Student: A tryptophan sits among phenylalanines on the strands of this target, a CSD (cold-shock domain) protein. Its sequence is: MPVGRVKWFNAEKGFGFIEHPGHPDVFAHYSAIKSQGFRKLNEGDEVEFEVEEGQRGKGPQAKNIVVTKAAPEGGNNSRPQRQSRW

The starting binder, a nanobody, is: EVQLVESGGGLVQAGGSLRLSCAASGFISYILVEGWYRQAPGKQRVVVASITDFGFEFYSNSVKGRFTISRDNAKNTVYLQMNSLKPEDTAVYYCAKFALAGRTSSGGFREYWGQGTQVTVSS

Co-folded model of the target and the binder:
């Protein structure tokens, strides 16, 4: 089972990327998240997932994403931890 | 330069239906996800429905069962069928497409947004 760490996820846009050591980053969409009440990913979450390879230059996409270790939250209300990603 | 143009918005009574369309003026390479987003007055913009290049769909809980996203690749158009509309659905609706700027994710992403179309649902 592939494992990785959430590189970033934008809840407004509904997608992000998973860092997969030794491999290209893997695209992660809301629809791929398996948890019932856990509809988003946070930067630094450790995850298990399946990889579906793209065609015609499309990169890999994650399926059946399960958070195995949640990233630490801040000591107050949630706030953005990333300001730029591209 | 590709432009996205929404249409189909307007004023409708609660319980009614609208169908939004989003036409692109040209081809966008390496689309990863496209969909519909809305912003109600005084609130942040949020996803309503989106669809991946592989065809996987997502709907926010507030619209699940009432809204349906679809696309017609031959017409380069994305649709949002909105049924059983409620006053809470009142918002500006934007279509957006997100694509790789190059062949890999390390090259960054391009965002394409429409200008928005107003949907007003009266009680």
């Amino acid at each position: 089972m592939p494992v990785g760490r959430v590189k970033w996820f934008n809840a407004e846009k509904g997608f992000g990327f998973i860092e997969h050591p030794g491999h290209p980053d893997v695209f992660a969409h809301y629809s791929a998240i398996k948890s019932q009440g856990f509809r988003k990913l946070n930067e630094g979450d450790e995850v298990e997932f399946e990889v579906e390879e793209g065609q015609r230059g499309k990169g890999p996409q994650a399926k059946n994403i399960v958070v195995t270790k949640a990233a630490p939250e801040g000591g107050n209300n949630s706030r953005p931890q990333r300001q730029s990603r591209w | 330069e590709v432009q996205l143009v929404e249409s189909g918005g307007g004023l409708v009574q609660a319980g009614g239906s609208l169908r939004l369309s989003c036409a692109a003026s040209g081809f966008i390479s390496y689309i990863l996800v496209e969909g519909w987003y809305r912003q109600a007055p005084g609130k942040q913009r949020v996803v309503v429905a989106s669809i991946t290049d592989f065809g996987f769909e997502f709907y926010s809980n507030s619209v699940k069962g009432r809204f349906t996203i679809s696309r017609d690749n031959a017409k380069n158009t994305v649709y949002l069928q909105m049924n059983s509309l409620k006053p809470e659905d009142t918002a500006v609706y934007y279509c957006a497409k997100f694509a790789l700027a190059g062949r890999t994710s390390s090259g960054g992403f391009r965002e394409y947004w429409g200008q928005g179309t107003q949907v007003t649902v009266s009680s």

Tutor: Every structure and binding outcome here is computed, not measured.

Student: The first round is F109R, in CDR3. The start has no reliable pose, so Phe109's contacts are unknown. Is this variant an improvement?

Tutor: No, it's a predicted step backward. Its pose is also uncertain, so contacts can't explain why.

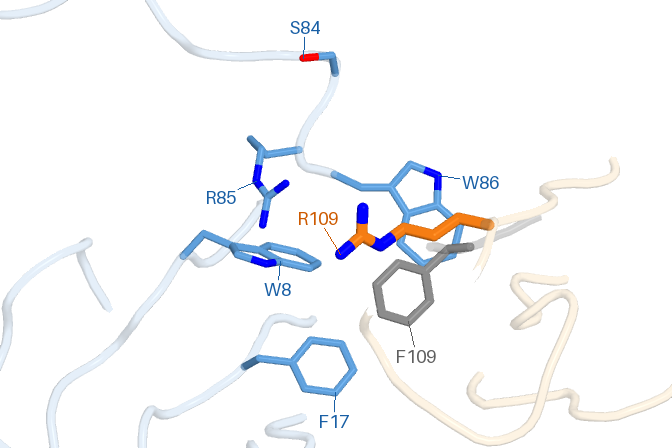
F109R with target Trp8, Phe17 and Trp86, showing the old side chain in gray, the new in orange and target residues in blue. These views use one predicted model apiece and draw its polar contacts as dashes; only those that persist from model to model count as bonds in the text.

Student: Would you expect F54W, at an equally unplaced CDR2 residue, to help the binder engage?

Tutor: No, predicted engagement seems unaffected. The larger ring leaves the pose unsettled.

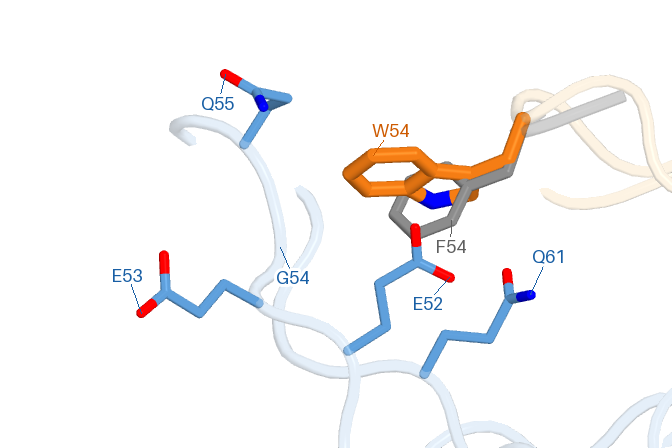
F54W with target Glu52, Gly54 and Gln61.

Student: Is D53Y, next door and also without known partners, likely to hurt?

Tutor: No, the modelled interaction stays about the same, still without a trustworthy placement.

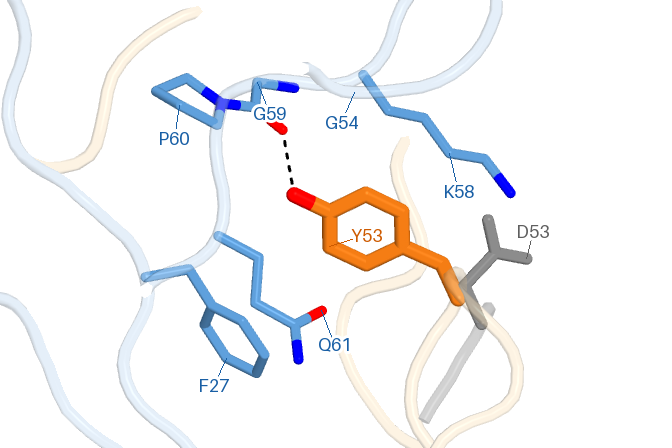
D53Y with target Phe27, Lys58 and Gln61.

Student: What's the verdict on F58L, in CDR2, where the old contacts are again unknown?

Tutor: Unfavorable: weaker predicted binding. The aromatic ring may matter, but there is no dependable pose to show how. The start remains the current lead.

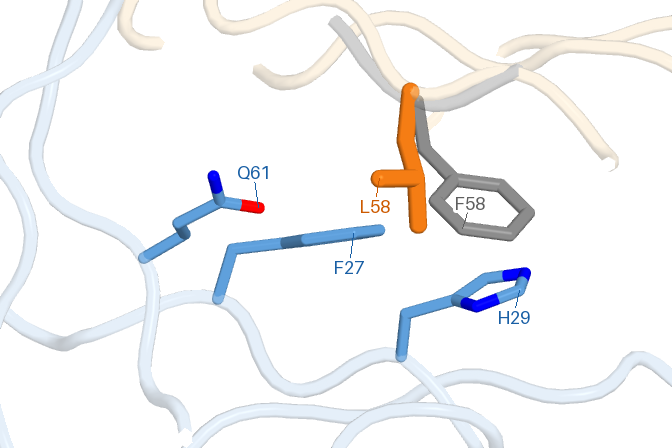
F58L with target Phe27, His29 and Gln61, the old binder overlaid on the new pose.

Student: F54H returns to the binder's unplaced Phe54. Is it an improvement?

Tutor: Yes, a predicted improvement, and it becomes the current lead. The pose is now well defined: His54 hydrogen-bonds to target Glu52 and rests against it and Gln61. A compact polar ring probably suits this polar patch better than phenylalanine or tryptophan.

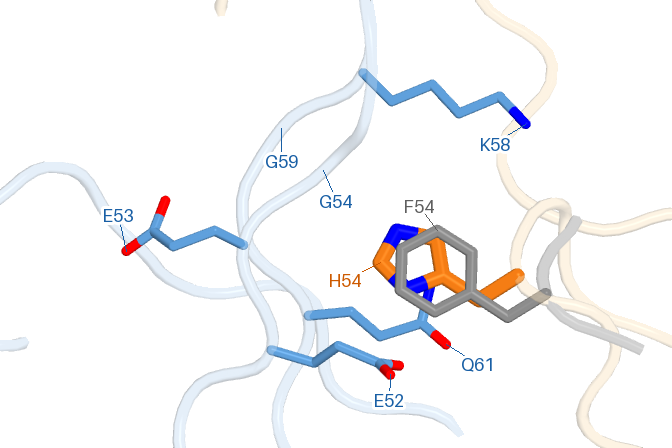
F54H with target Glu52, Gly59 and Gln61.

Student: In CDR1, Val33 nestles against target Phe15, Phe27 and His29. Would you expect V33I to help?

Tutor: No, it's predicted to hinder engagement severely, and the pose becomes unreliable. Isoleucine adds just one carbon, which suggests there is little spare room against those rings.

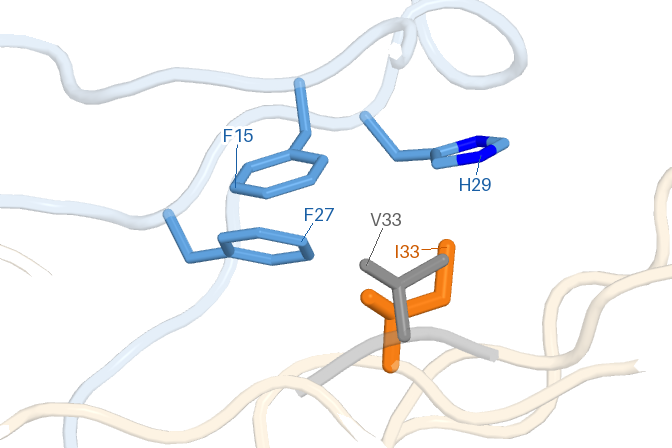
V33I with target Phe15, Phe27 and His29.

Student: Phe56, in CDR2, lies against target Glu52, Gln61 and Lys63. Is F56D likely to hurt?

Tutor: No, it's predicted to help, and joins F54H in the current lead. Asp56 forms a salt bridge with target Lys63, which apparently outweighs having the like charge of Glu52 nearby.

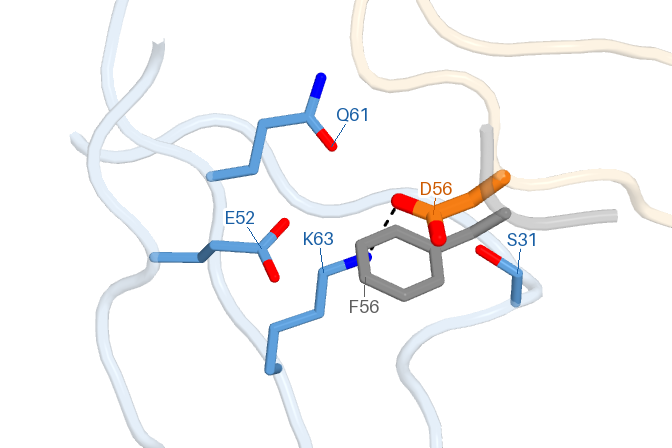
F56D with target Glu52, Gln61 and Lys63.

Student: The binder's Phe109 now leans on target Trp8. What's the verdict on F109V?

Tutor: Favorable: stronger predicted binding, so it's carried forward. Val109 meets target Phe17, as does binder Leu100. Framework Val46 and Val47 gain contact with target Glu12 and Lys13 respectively, though binder Tyr37 loses its hydrogen bond to the Lys13 backbone. A small nonpolar side chain may let the binder settle in a way that bulky phenylalanine or long, charged arginine doesn't.

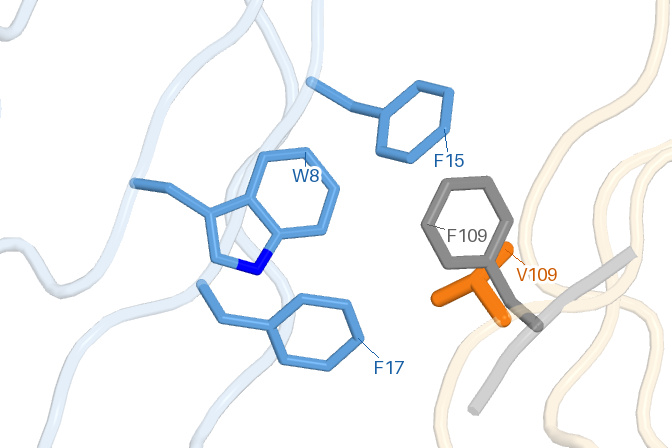
F109V with target Trp8, Phe15 and Phe17.

Student: Binder Asp53 touches target Lys58 and makes a backbone hydrogen bond to it. Is D53H an improvement over the current lead?

Tutor: No, it's predicted to be on par, and isn't kept. His53 still touches that lysine but lacks the hydrogen bond, at no evident net cost.

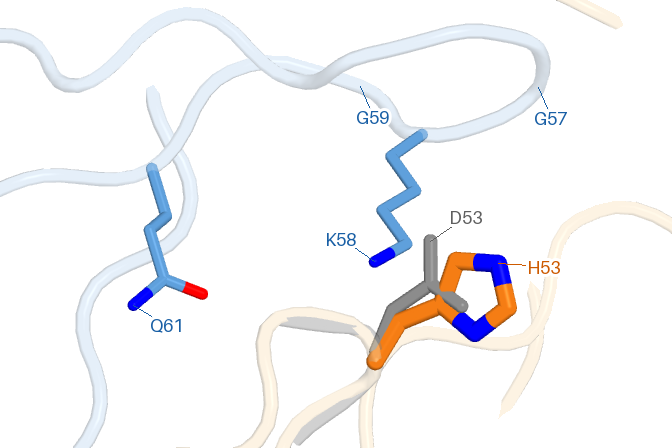
D53H with target Lys58, Gly59 and Gln61.

Student: Would you expect D53S, replacing that same aspartate against target Lys58, to help?

Tutor: Yes, it's expected to help, and enters the current lead. Ser53 keeps the backbone bond while giving up the packing. A small neutral residue may fit beside this target loop more easily than aspartate or a ring, though the contacts alone don't explain the gain.

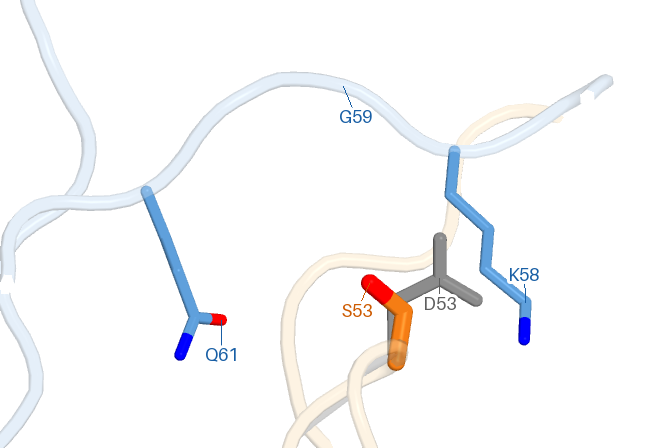
D53S with target Lys58, Gly59 and Gln61.

Student: Glu111, in CDR3, has a salt bridge with target Lys13. Could you tell me whether E111Q is likely to hurt?

Tutor: No, the predicted interaction stays much the same. Gln111 trades the bridge for contact with target Trp86, so either that compensates or the bridge adds little. The current lead keeps Glu111.

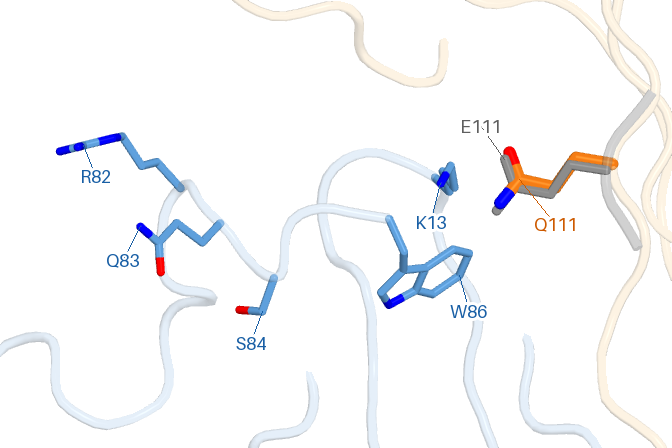
E111Q with target Lys13 and Trp86.

Student: Ser105, also in CDR3, touches target Phe17 and hydrogen-bonds to Asp25. What's the verdict on S105G?

Tutor: Indifferent: no real change in predicted binding. Gly105 only grazes target Lys7 and Asp25, suggesting that the serine's contacts are dispensable. Ser105 stays.

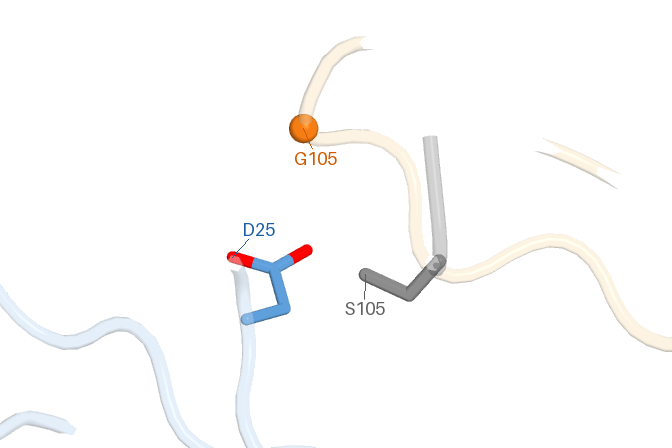
S105G with target Asp25, the old binder overlaid on the new pose.

Student: Binder His54 now hydrogen-bonds to target Glu52 and the Gly59 backbone, and fits against target Glu52, Gly54, Pro60 and Gln61. Is H54N an improvement?

Tutor: No, it's a predicted step backward. Asn54 retains only the Glu52 bond. Binder Thr52 and Asp56 lose their hydrogen bonds to target Gln61, and binder Ser53 swaps its bond to Lys58 for one to Gln61. Binder Tyr30 does reach target Gly57, but the histidine ring seems to brace CDR2 in a way an amide can't.

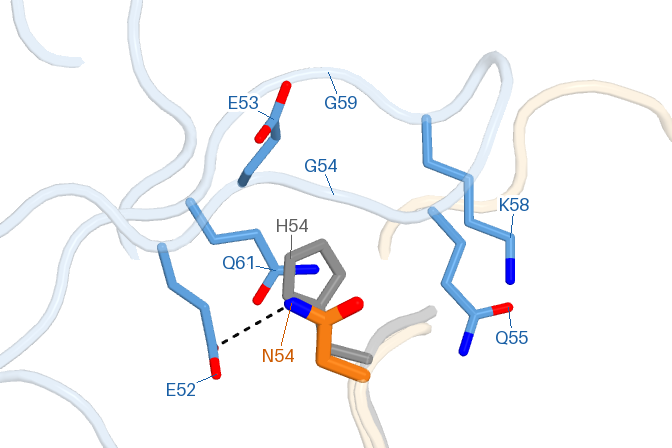
H54N with target Glu52, Gly54, Gly59 and Gln61.

Student: In the current lead, Val33 rests on target Phe15 and Phe27. Would you expect V33E to help?

Tutor: No, it's expected to hinder engagement greatly. Glu33 hydrogen-bonds to target His29, and binder Ser105 and Ser106 to target Lys7. But the valine's packing is gone, and framework Tyr37, Val46 and Val47 lose contacts with target Glu12 and Lys13. Placing a charge against the phenylalanines is probably costly, and glutamate, like isoleucine, is larger than valine.

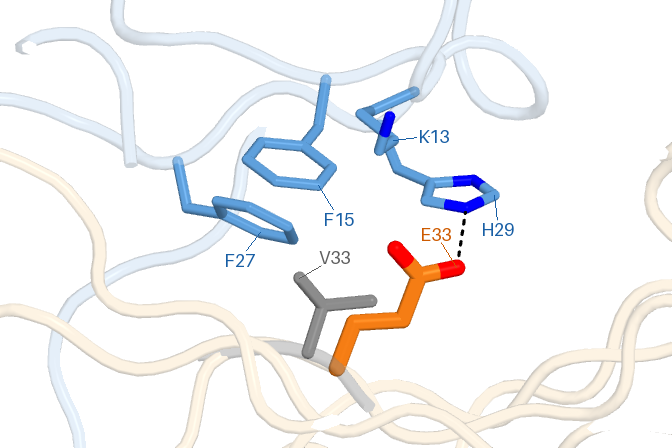
V33E with target Phe15, Phe27 and His29.

Student: Arg110, in CDR3, just brushes target Trp86. Is R110K likely to hurt?

Tutor: No, the modelled interaction is about the same, and the edit isn't adopted. Lys110 finds no lasting partner, and binder Ser53 loses its backbone bond to target Lys58. Position 110 looks peripheral.

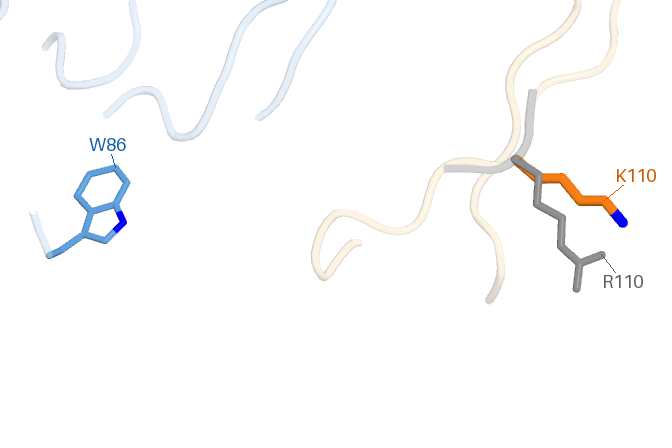
R110K with target Trp86.

Student: H54G removes the binder ring lying between target Glu52 and the stretch from Gly59 to Gln61. What's the verdict?

Tutor: Unfavorable: weaker predicted binding. The glycine makes no consistent contact. Binder Thr52 and Ser53 lose their hydrogen bonds to target Gln61 and Lys58, and binder Leu100 leaves target Phe17. New contacts from binder Tyr30 to target Gly57 and from binder Val33 to target His29 don't make up for it. Again, the histidine appears to support its neighbors.

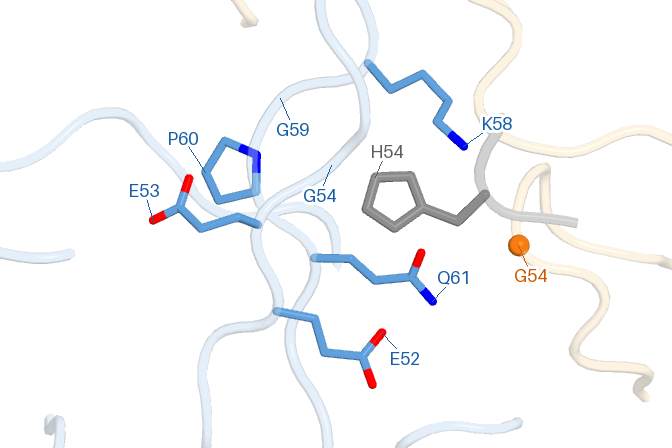
H54G with target Glu52, Gly59, Pro60 and Gln61.

Student: Which design comes out best overall?

Tutor: The one carrying D53S+F54H+F56D+F109V, which has a confidently modelled interface and is predicted to bind far better than the start: EVQLVESGGGLVQAGGSLRLSCAASGFISYILVEGWYRQAPGKQRVVVASITSHGDEFYSNSVKGRFTISRDNAKNTVYLQMNSLKPEDTAVYYCAKFALAGRTSSGGVREYWGQGTQVTVSS

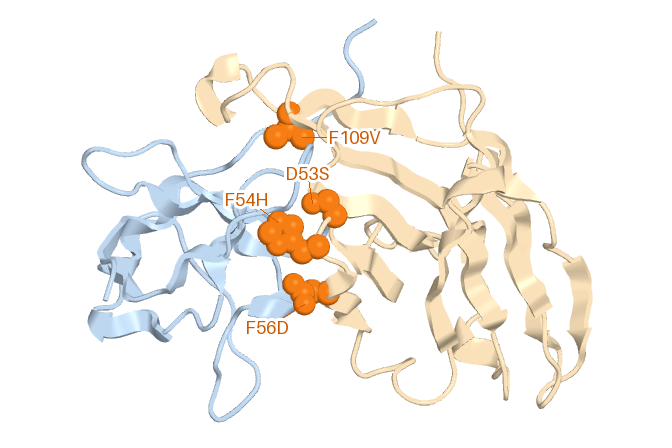
The whole final complex, with the target pale blue, the binder pale orange and the side chains that differ from the start as orange spheres.

Student: So what does this target want from a binder?

Tutor: The predictions favor nonpolar cover for target Phe15, Phe17 and Phe27, supplied by binder Leu32, Val33, Phe98, Leu100 and Val109. Compact valine does best among the residues tried at 33 and 109. Binder Phe58 lies against target Tyr30, which may be why it's preferred to leucine, while the framework meets target Glu12 and Lys13.

At the target's polar patch, they favor a polar CDR2: small Ser53 beside target Lys58, His54 both packing and hydrogen-bonding at target Glu52, and Asp56 paired with target Lys63. Binder positions 105, 110 and 111 each tolerate the one edit tried, so a modelled hydrogen bond or salt bridge isn't necessarily important.

Above all, the predictions argue against extra bulk or a negative charge at binder position 33. They also disfavor arginine or phenylalanine at 109, phenylalanine at 56, and giving up the histidine at 54.